User: The target is a bacterial ABM domain-containing protein.

Target sequence: MILRLWRTRIVLARESEYQRFANERSLPMFRSQSGFLGLYFSGSGEERVVVTVWTSGSAAEALEVSPTYLSTVAAIQEQGFLRPPQSVEVLEIQGTTFPT

Starting antibody Fv: VH: EVQLVESGGGLVQPGGSLRLSCAASGYTSGNIRMNWVRQAPGKGLEWVGMISEFYGSTRYNQKFKDRFTISVDKSKNTLYLQMNSLRAEDTAVYYCAREGFGPAYPGFEYWGQGTLVTVSS VL: DIQMTQSPSSLSASVGDRVTITCRASKTASYFSAWYQQKPGKAPKLLIYSASRLVSGVPSRFSGSGSGTDFTLTISSLQPEDFATYYCQQINGFPYTFGQGTKVEIK

Structure prediction before any mutation:
């Protein structure tokens, strides 16, 4: 399984616009992707981290070239509330545990 | 900080082969897209191709696909460009370049200083 | 392939001038354009990404604008260190392509 972390800063006064975009546009986009397992929308202060989980490296890579993903990236950048620095980290999940 | 250093350039005869290296340092794990870009003397920039370091997938400018191969050695943090069947028109400075850490397509933020390849008899 | 047509191919200007360089894509590049500065014997330097976002440490006299097919780099007040060649690039689709360059020379 693959963990993908997208990090950005935002204009804090426009946080509600970011959250609306995340819930209304980004989430449906991720749900449409083959091999998508789940996500966390997270953040503190001006920082935001979107954590997504994927079945495989192939699935995570397919996201990055998908037309719906690229369209979503273009749309969120057009909103104007994102600020640098931004990053993407991709990691292999080596173990998990959750309370049952 | 990210640093990129190319090596392996030099003089080669037409039809020959050459392997360029790009030693990379100063970054953490993640999806790292490494690119080769060339510039013929007095000419503009031309994208050669890329490799996704994490996924191992490659993309090429079709002009070079049959003659040039991009690979990476993760243990040495080194990018390679294998060039075969070289022609005079392949004479250029060859740069390695790395995309920034954005969500998609943030431009080539990091560049090496380039290595000169001269293809001449 | 997305072709990037850059204009002008060269210009002469004086320190303090406002300089505008344009780039037109043959197909939409969305917001995924970049601008580079290159001085003789040096690697290109990224100035602008995502059409209008300034790289940290780049002087604020540089700005970018546009989306879709038409992109612009503006230098609001040209400085002696700005005499260089400038390239636009699209990174919306493979192959990545550059404009042919614009040489900015001292008048």
């Amino acid at each position: 399984m693959i963990l993908r972390l997208w990090r950005t800063r935002i204009v804090l006064a426009r946080e509600s616009e970011y959250q609306r975009f995340a819930n209304e546009r980004s989430l449906p986009m991720f749900r449409s992707q083959s091999g998508f397992l789940g996500l966390y929308f997270s953040g503190s202060g001006e920082e935001r981290v979107v954590v997504t989980v994927w079945t495989s490296g192939s699935a995570a890579e397919a996201l990055e070239v998908s037309p719906t993903y690229l369209s979503t990236v273009a749309a969120i950048q057009e909103q104007g509330f994102l600020r640098p620095p931004q990053s993407v980290e991709v990691l292999e999940i080596q173990g998990t545990t959750f309370p049952t | 900080e990210v640093q990129l250093v190319e090596s392996g350039g030099g003089l080669v005869q037409p039809g020959g082969s050459l392997r360029l290296s790009c030693a990379a340092s100063g970054y953490t794990s993640g999806n790292i897209r490494m690119n080769w870009v060339r510039q013929a003397p007095g000419k503009g920039l031309e994208w050669v191709g890329m490799i996704s370091e994490f996924y191992g997938s490659t993309r090429y400018n079709q002009k070079f696909k049959d003659r040039f191969t991009i690979s990476v050695d993760k243990s040495k943090n080194t990018l390679y460009l294998q060039m075969n069947s070289l022609r005079a028109e392949d004479t250029a400075v060859y740069y390695c370049a790395r995309e920034g850490f954005g969500p998609a397509y943030p431009g080539f933020e990091y560049w090496g200083q380039g290595t000169l390849v001269t293809v001449s008899s | 392939d997305i072709q990037m047509t850059q204009s002008p191919s060269s210009l002469s200007a004086s320190v303090g001038d406002r300089v505008t360089i344009t780039c037109r894509a043959s197909k939409t590049a969305s917001y995924f354009s970049a601008w580079y500065q290159q001085k003789p014997g040096k690697a290109p330097k990224l100035l602008i990404y995502s059409a209008s976002r300034l790289v940290s440490g780049v002087p604020s006299r540089f700005s970018g604008s546009g989306s879709g097919t038409d992109f612009t780099l503006t230098i609001s007040s040209l400085q002696p260190e700005d005499f260089a060649t400038y390239y636009c690039q699209q990174i919306n689709g493979f192959p990545y392509t550059f404009g042919q360059g614009t040489k900015v020379e001292i008048k």

Expert: All structures and binding outcomes here come from computation, not measurement.

User: The first trial is H:F54I, numbering each chain sequentially, with H: for heavy, L: for light and no prefix for the target. What happens?

Expert: Predicted affinity decreases. In CDR-H2, H:F54 rests against the hydrophobic I2, V90 and L91, and with isoleucine the antibody has no reliable placement. The smaller, branched side chain may cover that patch less well in this setting. The starting design remains the parent sequence.

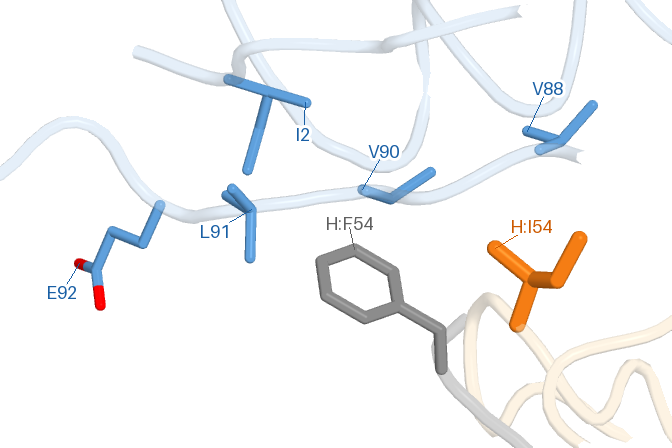
H:F54I is shown near I2, V90 and L91, with the old side chain gray, the new one orange and target residues blue. In every panel, a dashed line is a polar contact in that particular model; the text follows the consensus of the predictions, so the two can differ.

User: What about H:R59L with H:Y105D?

Expert: The pair is predicted to weaken binding greatly and is dropped. Beforehand, H:R59 in CDR-H2 grazes V65, and H:Y105 in CDR-H3 lies against L70; afterwards, the binding geometry is uncertain. Putting a charged aspartate beside a leucine could be costly, but the two changes cannot be judged separately.

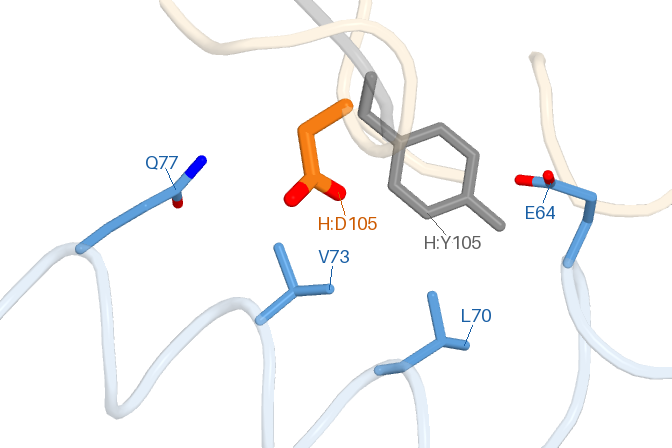
H:Y105D is shown with target residues E64, L70, V73 and Q77.

User: How do H:Y105F, L:S30I and L:G93N fare together?

Expert: The modelled interface improves, and all three enter the parent sequence. Without its hydroxyl, the ring at H:105 moves from L70 to P84 and Q86. L:I30 in CDR-L1 loses serine's faint contact with A74, while L:93 in CDR-L3 has no lasting contact either way.

Elsewhere, H:P103 gains V73, the H:A104 backbone hydrogen-bonds to Q86, and L:Y31 trades its hydrogen bond to E78 for packing against S71. A resettled CDR-H3 may explain the gain, though no single change can take the credit.

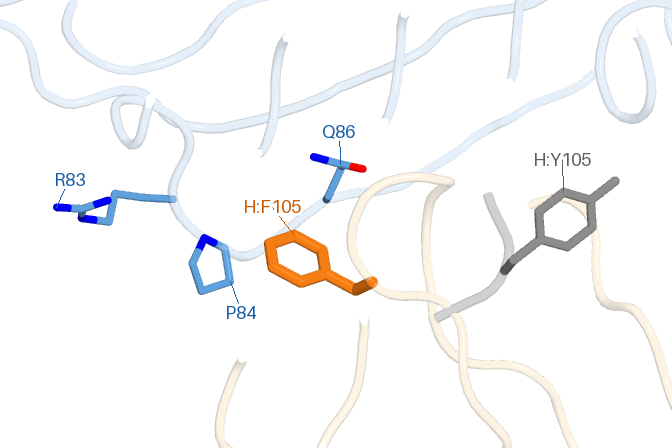
H:Y105F is shown near R83, P84 and Q86, with the old binder laid onto the new pose.

User: What does H:Y55V do?

Expert: It is predicted to weaken binding, so tyrosine stays. H:Y55 in CDR-H2 spans G57, A60 and E61 on a target helix and V90 on a strand. Valine keeps only G57 and E61, and seems too short to bridge the two elements. H:F105 picks up Q77 and L82, while H:P103 loses V73.

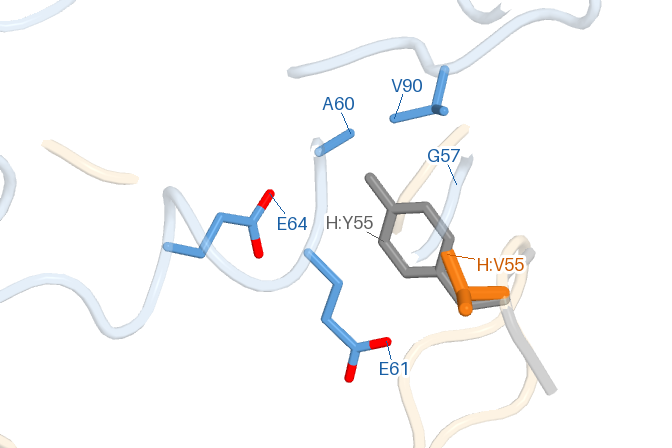
H:Y55V is shown with G57, A60, E61, E64 and V90.

User: And H:Y55R together with L:R53Q?

Expert: Predicted affinity decreases, and neither is kept. H:R55 forms a salt bridge with E61 and retains G57, but gives up A60 and V90. In CDR-L2, L:Q53 removes a positive charge near R83, yet only brushes Q77, where arginine packed. H:F105 gains R83. The charges look better matched, so lost packing at either site may be what outweighs them.

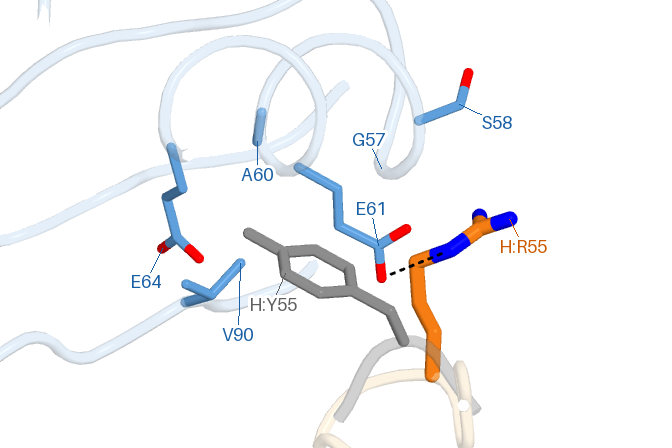
H:Y55R is shown with G57, A60, E61 and V90.

User: What comes of H:P103L?

Expert: Predicted affinity increases, and leucine joins the parent sequence. The contacts do not explain why. This CDR-H3 proline sits against W6, Y69, V73 and V88, whereas leucine only skims Q86. The H:A104 backbone bond to Q86 and the H:F105 contact with P84 also disappear. Releasing proline's backbone constraint might help the loop, but that is conjecture.

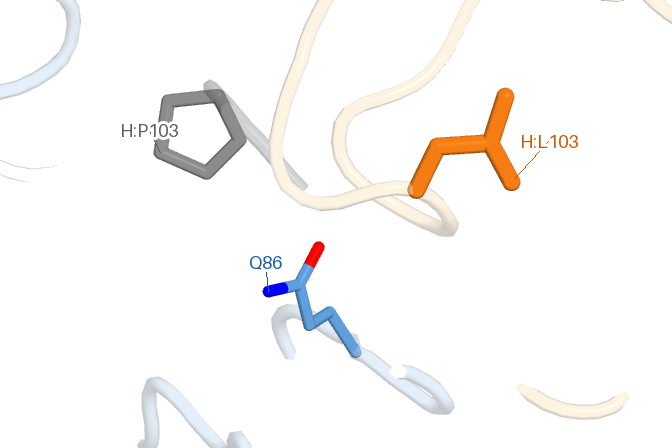
H:P103L is shown beside Q86, with the old binder laid onto the new pose.

User: How about H:N31L, H:S52F and L:N92L?

Expert: The modelled interface deteriorates, leaving the parent sequence as it is. In CDR-H1, H:L31 replaces asparagine's hydrogen bond to E64 with packing, keeps V90, and adds packing and a backbone hydrogen bond with V88. H:F52 in CDR-H2 grazes E61, as serine did, plus E64 and V65. L:L92 in CDR-L3 closes in on L70.

H:R59 also gains a salt bridge to E61, while L:S50 loses a hydrogen bond to Q77. The lost polar bonds may matter more than the added contacts, but no change is isolated.

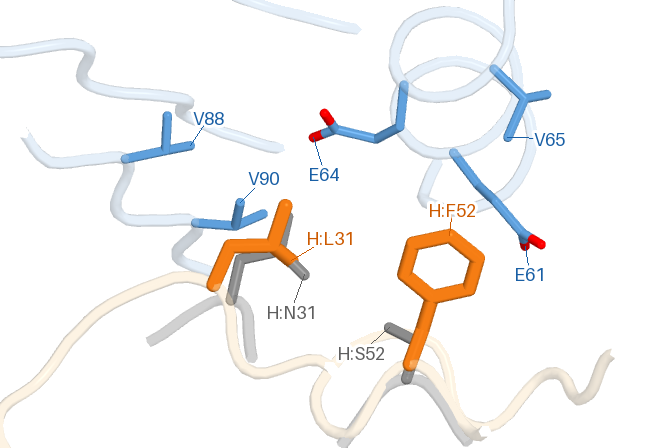
H:N31L and H:S52F are shown with E61, E64, V65, V88 and V90.

User: What happens with L:Y31L?

Expert: This change is predicted to weaken binding and is set aside. The CDR-L1 tyrosine lies on S71 and A74; leucine keeps both and adds L70, so local contacts offer little explanation. Farther away, L:F94 loses V65, which might contribute.

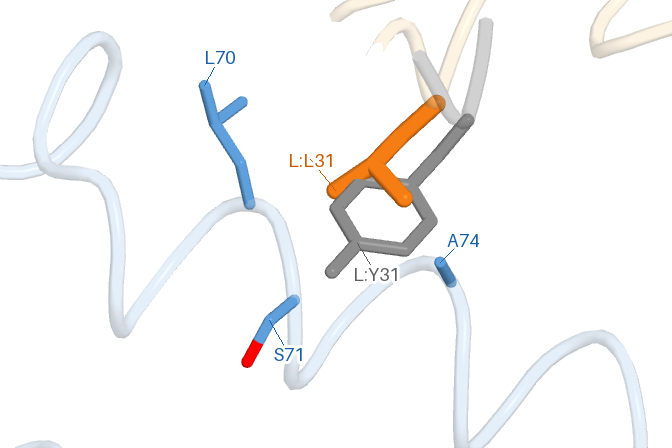
L:Y31L is shown with L70, S71 and A74.

User: And H:E53G?

Expert: Predicted affinity decreases sharply, so glutamate stays. Neither residue at this CDR-H2 position holds a stable contact with the target. Elsewhere, H:N31 even gains V88, and the H:A104 backbone bonds to Q77. The contacts leave the loss unexplained, though glycine could loosen the loop carrying H:F54 and H:Y55.

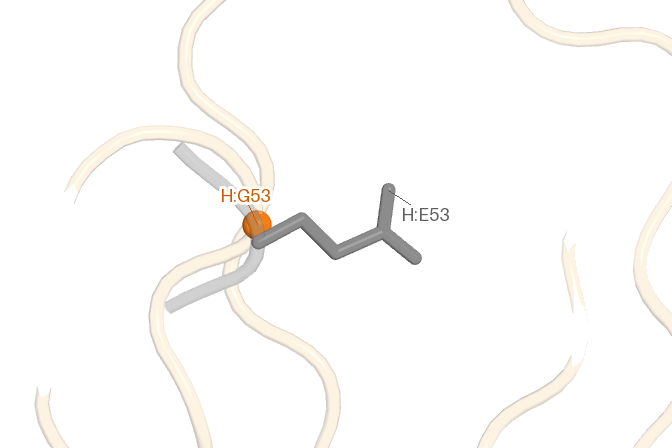
H:E53G is shown with no target residue close enough to draw.

User: The next trial combines H:N31Q, H:Y55D and H:F105Y. What is the result?

Expert: The modelled interface deteriorates severely, and all three are discarded. In the parent sequence, H:N31 hydrogen-bonds to E64, H:Y55 bridges helix and strand, and H:F105 meets V73, Q77 and Q86. The variant cannot be placed with confidence. Aspartate near E61 and E64 plausibly brings repulsion, although the other changes may share the blame.

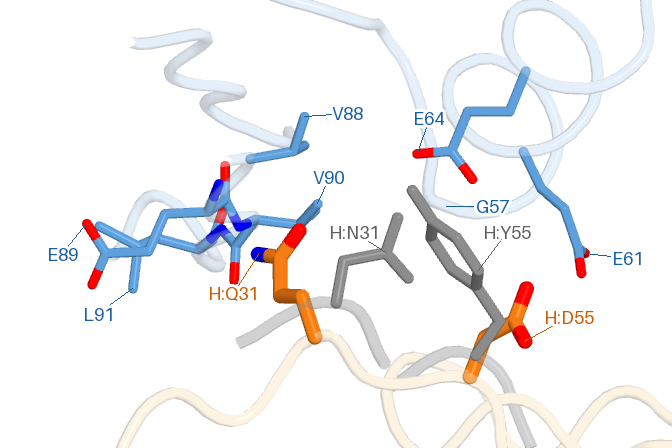
H:Y55D and H:N31Q are shown near E61, E64, V88 and V90, with the variant laid onto the earlier design's pose.

User: What does L:F94G do?

Expert: Predicted affinity decreases, and phenylalanine is retained. Its ring reaches from CDR-L3 to V65, whereas glycine has no side chain to fill the gap. This suggests that the small hydrophobic contact is useful, though added loop flexibility could also hurt.

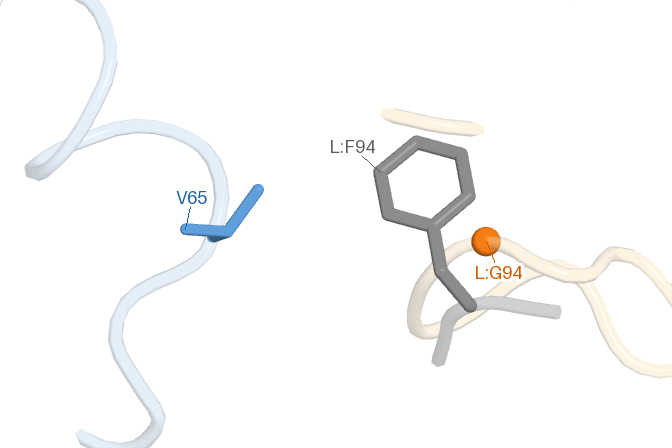
L:F94G is shown beside V65.

User: What about H:R59N, H:G102R and H:L103F?

Expert: Together they are predicted to weaken binding greatly, and none carries forward. H:N59 loses a marginal contact with V65. In CDR-H3, H:G102 and H:L103 only skirt the Q86 region, while both replacements press against Y69 and V73. H:R102 adds L70 and a backbone hydrogen bond with E64; H:F103 adds I76 and both packing and a backbone bond with W6.

The richer contacts do not account for the outcome. H:N31 does lose its bond to E64, so the bulkier loop may disturb its neighbours.

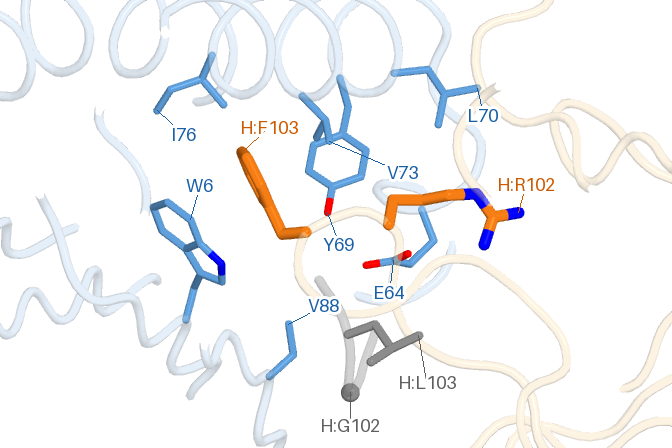
H:L103F and H:G102R are shown near W6, E64, Y69 and V73, with the old binder laid onto the new pose.

User: How does L:F32G fare?

Expert: Predicted affinity decreases steeply, so the parent sequence stands. L:F32 in CDR-L1 covers L70, V73 and A74, a nonpolar face of a target helix. With glycine, no dependable binding arrangement emerges, which suggests that the ring is an anchor.

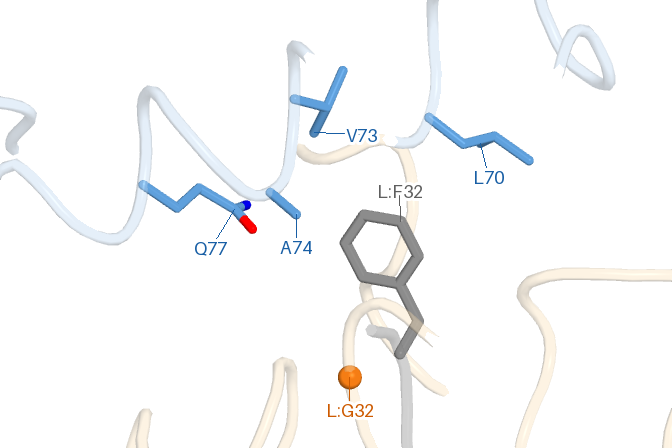
L:F32G is shown with L70, V73, A74 and Q77.

User: And H:G102L?

Expert: Predicted affinity is essentially unchanged, and glycine stays. Glycine lightly touches Q86 and S87, while leucine brushes E64, Y69, L70, V73 and Q77 without settling against any. H:L103 gains V73, but H:N31 loses V90 and L:S50 loses its bond to Q77. These effects may cancel.

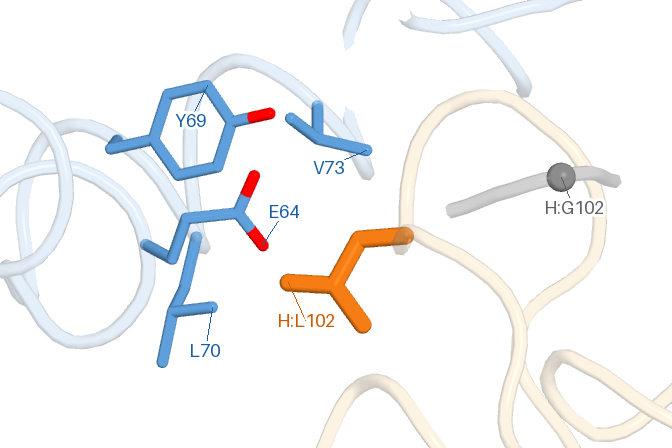
H:G102L is shown near E64, Y69, L70 and V73, with the old binder laid onto the new pose.

User: What follows from H:Y55H, H:F105W and L:Y31F?

Expert: The modelled interface deteriorates greatly, and the set is dropped. The parent residues cover the A60 and V90 region, the V73, Q77 and Q86 patch, and S71 and A74, respectively. The variant's placement is too uncertain to assign contacts. All three remain aromatic, so ring size or the tyrosine hydroxyls may matter, though it is unclear at which site.

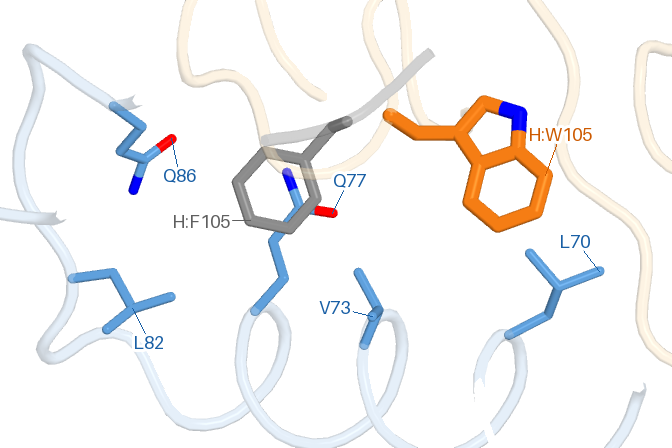
H:F105W is shown near V73, Q77, L82 and Q86, with the variant laid onto the earlier design's pose.

User: What about H:F54I with H:F101E?

Expert: Predicted affinity increases greatly, and both enter the parent sequence. The antibody shifts on the target, with H:I54 against V88 and V90, where phenylalanine met I2, V90 and L91. In CDR-H3, H:F101 grazes Q86, S87 and V88, whereas glutamate just reaches P84. H:Y55 leaves G57 but gains E64 and a hydrogen bond to R4, and H:L103 gains L82. H:N31 lets go of E64 and V90.

H:F54I alone is predicted to weaken binding in the starting design, so its effect may depend on H:E101, on the changes adopted in between, or on both. This trial does not isolate either change.

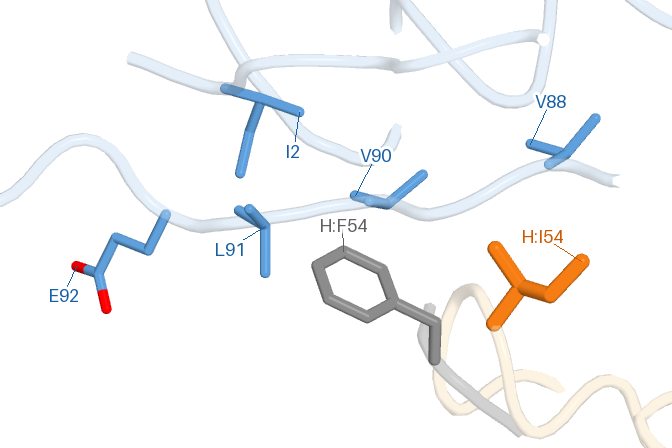
H:F54I is shown with I2, V88, V90, L91 and E92.

User: And L:Y31L with L:S33L?

Expert: The pair is predicted to weaken binding substantially and is not kept. In CDR-L1, L:Y31 lies along L70, S71 and A74, while L:S33 has no persistent target contact. The variant finds no convincing placement. Leucine at L:31 is also unfavorable alone, and extra bulk at L:33 might distort the loop around L:F32.

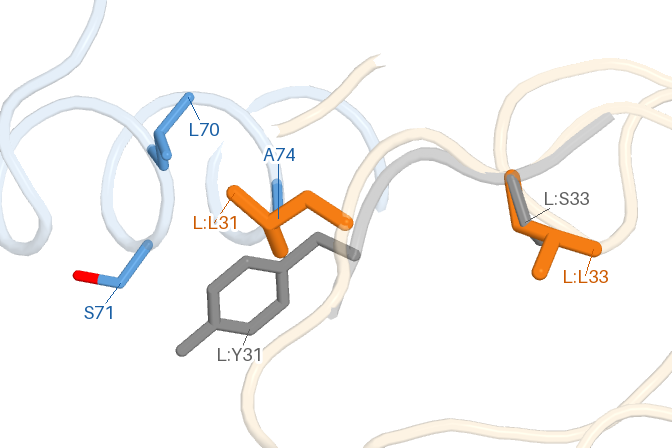
L:Y31L and L:S33L are shown near L70, S71 and A74, with the variant laid onto the earlier design's pose.

User: Which design is best overall?

Expert: It is the one carrying H:F54I, H:F101E, H:P103L, H:Y105F, L:S30I and L:G93N. Its predicted affinity is far above that of the start, and its interface is modelled with confidence.

Final sequence: VH: EVQLVESGGGLVQPGGSLRLSCAASGYTSGNIRMNWVRQAPGKGLEWVGMISEIYGSTRYNQKFKDRFTISVDKSKNTLYLQMNSLRAEDTAVYYCAREGEGLAFPGFEYWGQGTLVTVSS VL: DIQMTQSPSSLSASVGDRVTITCRASKTAIYFSAWYQQKPGKAPKLLIYSASRLVSGVPSRFSGSGSGTDFTLTISSLQPEDFATYYCQQINNFPYTFGQGTKVEIK

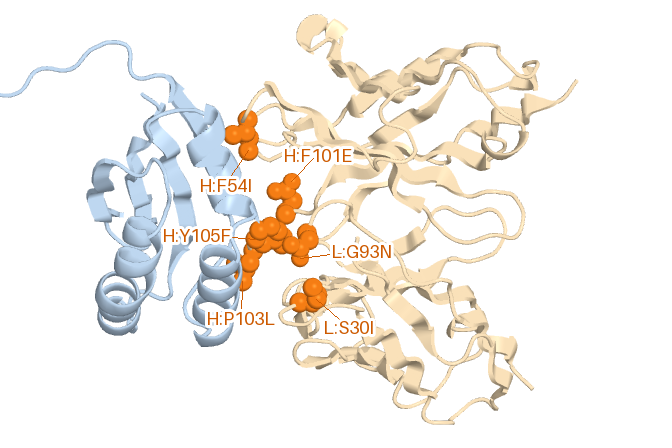
The whole final complex is shown with the target pale blue, the binder pale orange and side chains that differ from the start as orange spheres.

User: What does this target want from a binder?

Expert: The predictions favor aromatic cover of the helical surface from Y69 to A74, supplied by L:Y31, L:F32 and H:F105, with L:F94 on V65. The acidic patch takes polar partners: H:R33 forms a salt bridge with E64, and H:S57 hydrogen-bonds to E61, though neither is varied here. Tyrosine suits H:55, where it links helix and strand and hydrogen-bonds to R4 and E64.

In the final combination, aliphatic side chains fit at H:I54, against V88 and V90, and at H:L103, against Q77 and the loop from L82 to Q86. The H:A104 backbone bonds to Q77 and Q86, and L:R53 to the backbone of Q77. H:I54 and H:E101 are favored as a pair.

The predictions disfavor glycine at H:53, L:32 or L:94, valine at H:55 and leucine at L:31. Combinations that put a charge at H:55 or H:105 also fare poorly. Extra contacts alone are an unreliable guide, so each change is best judged in the sequence that will carry it.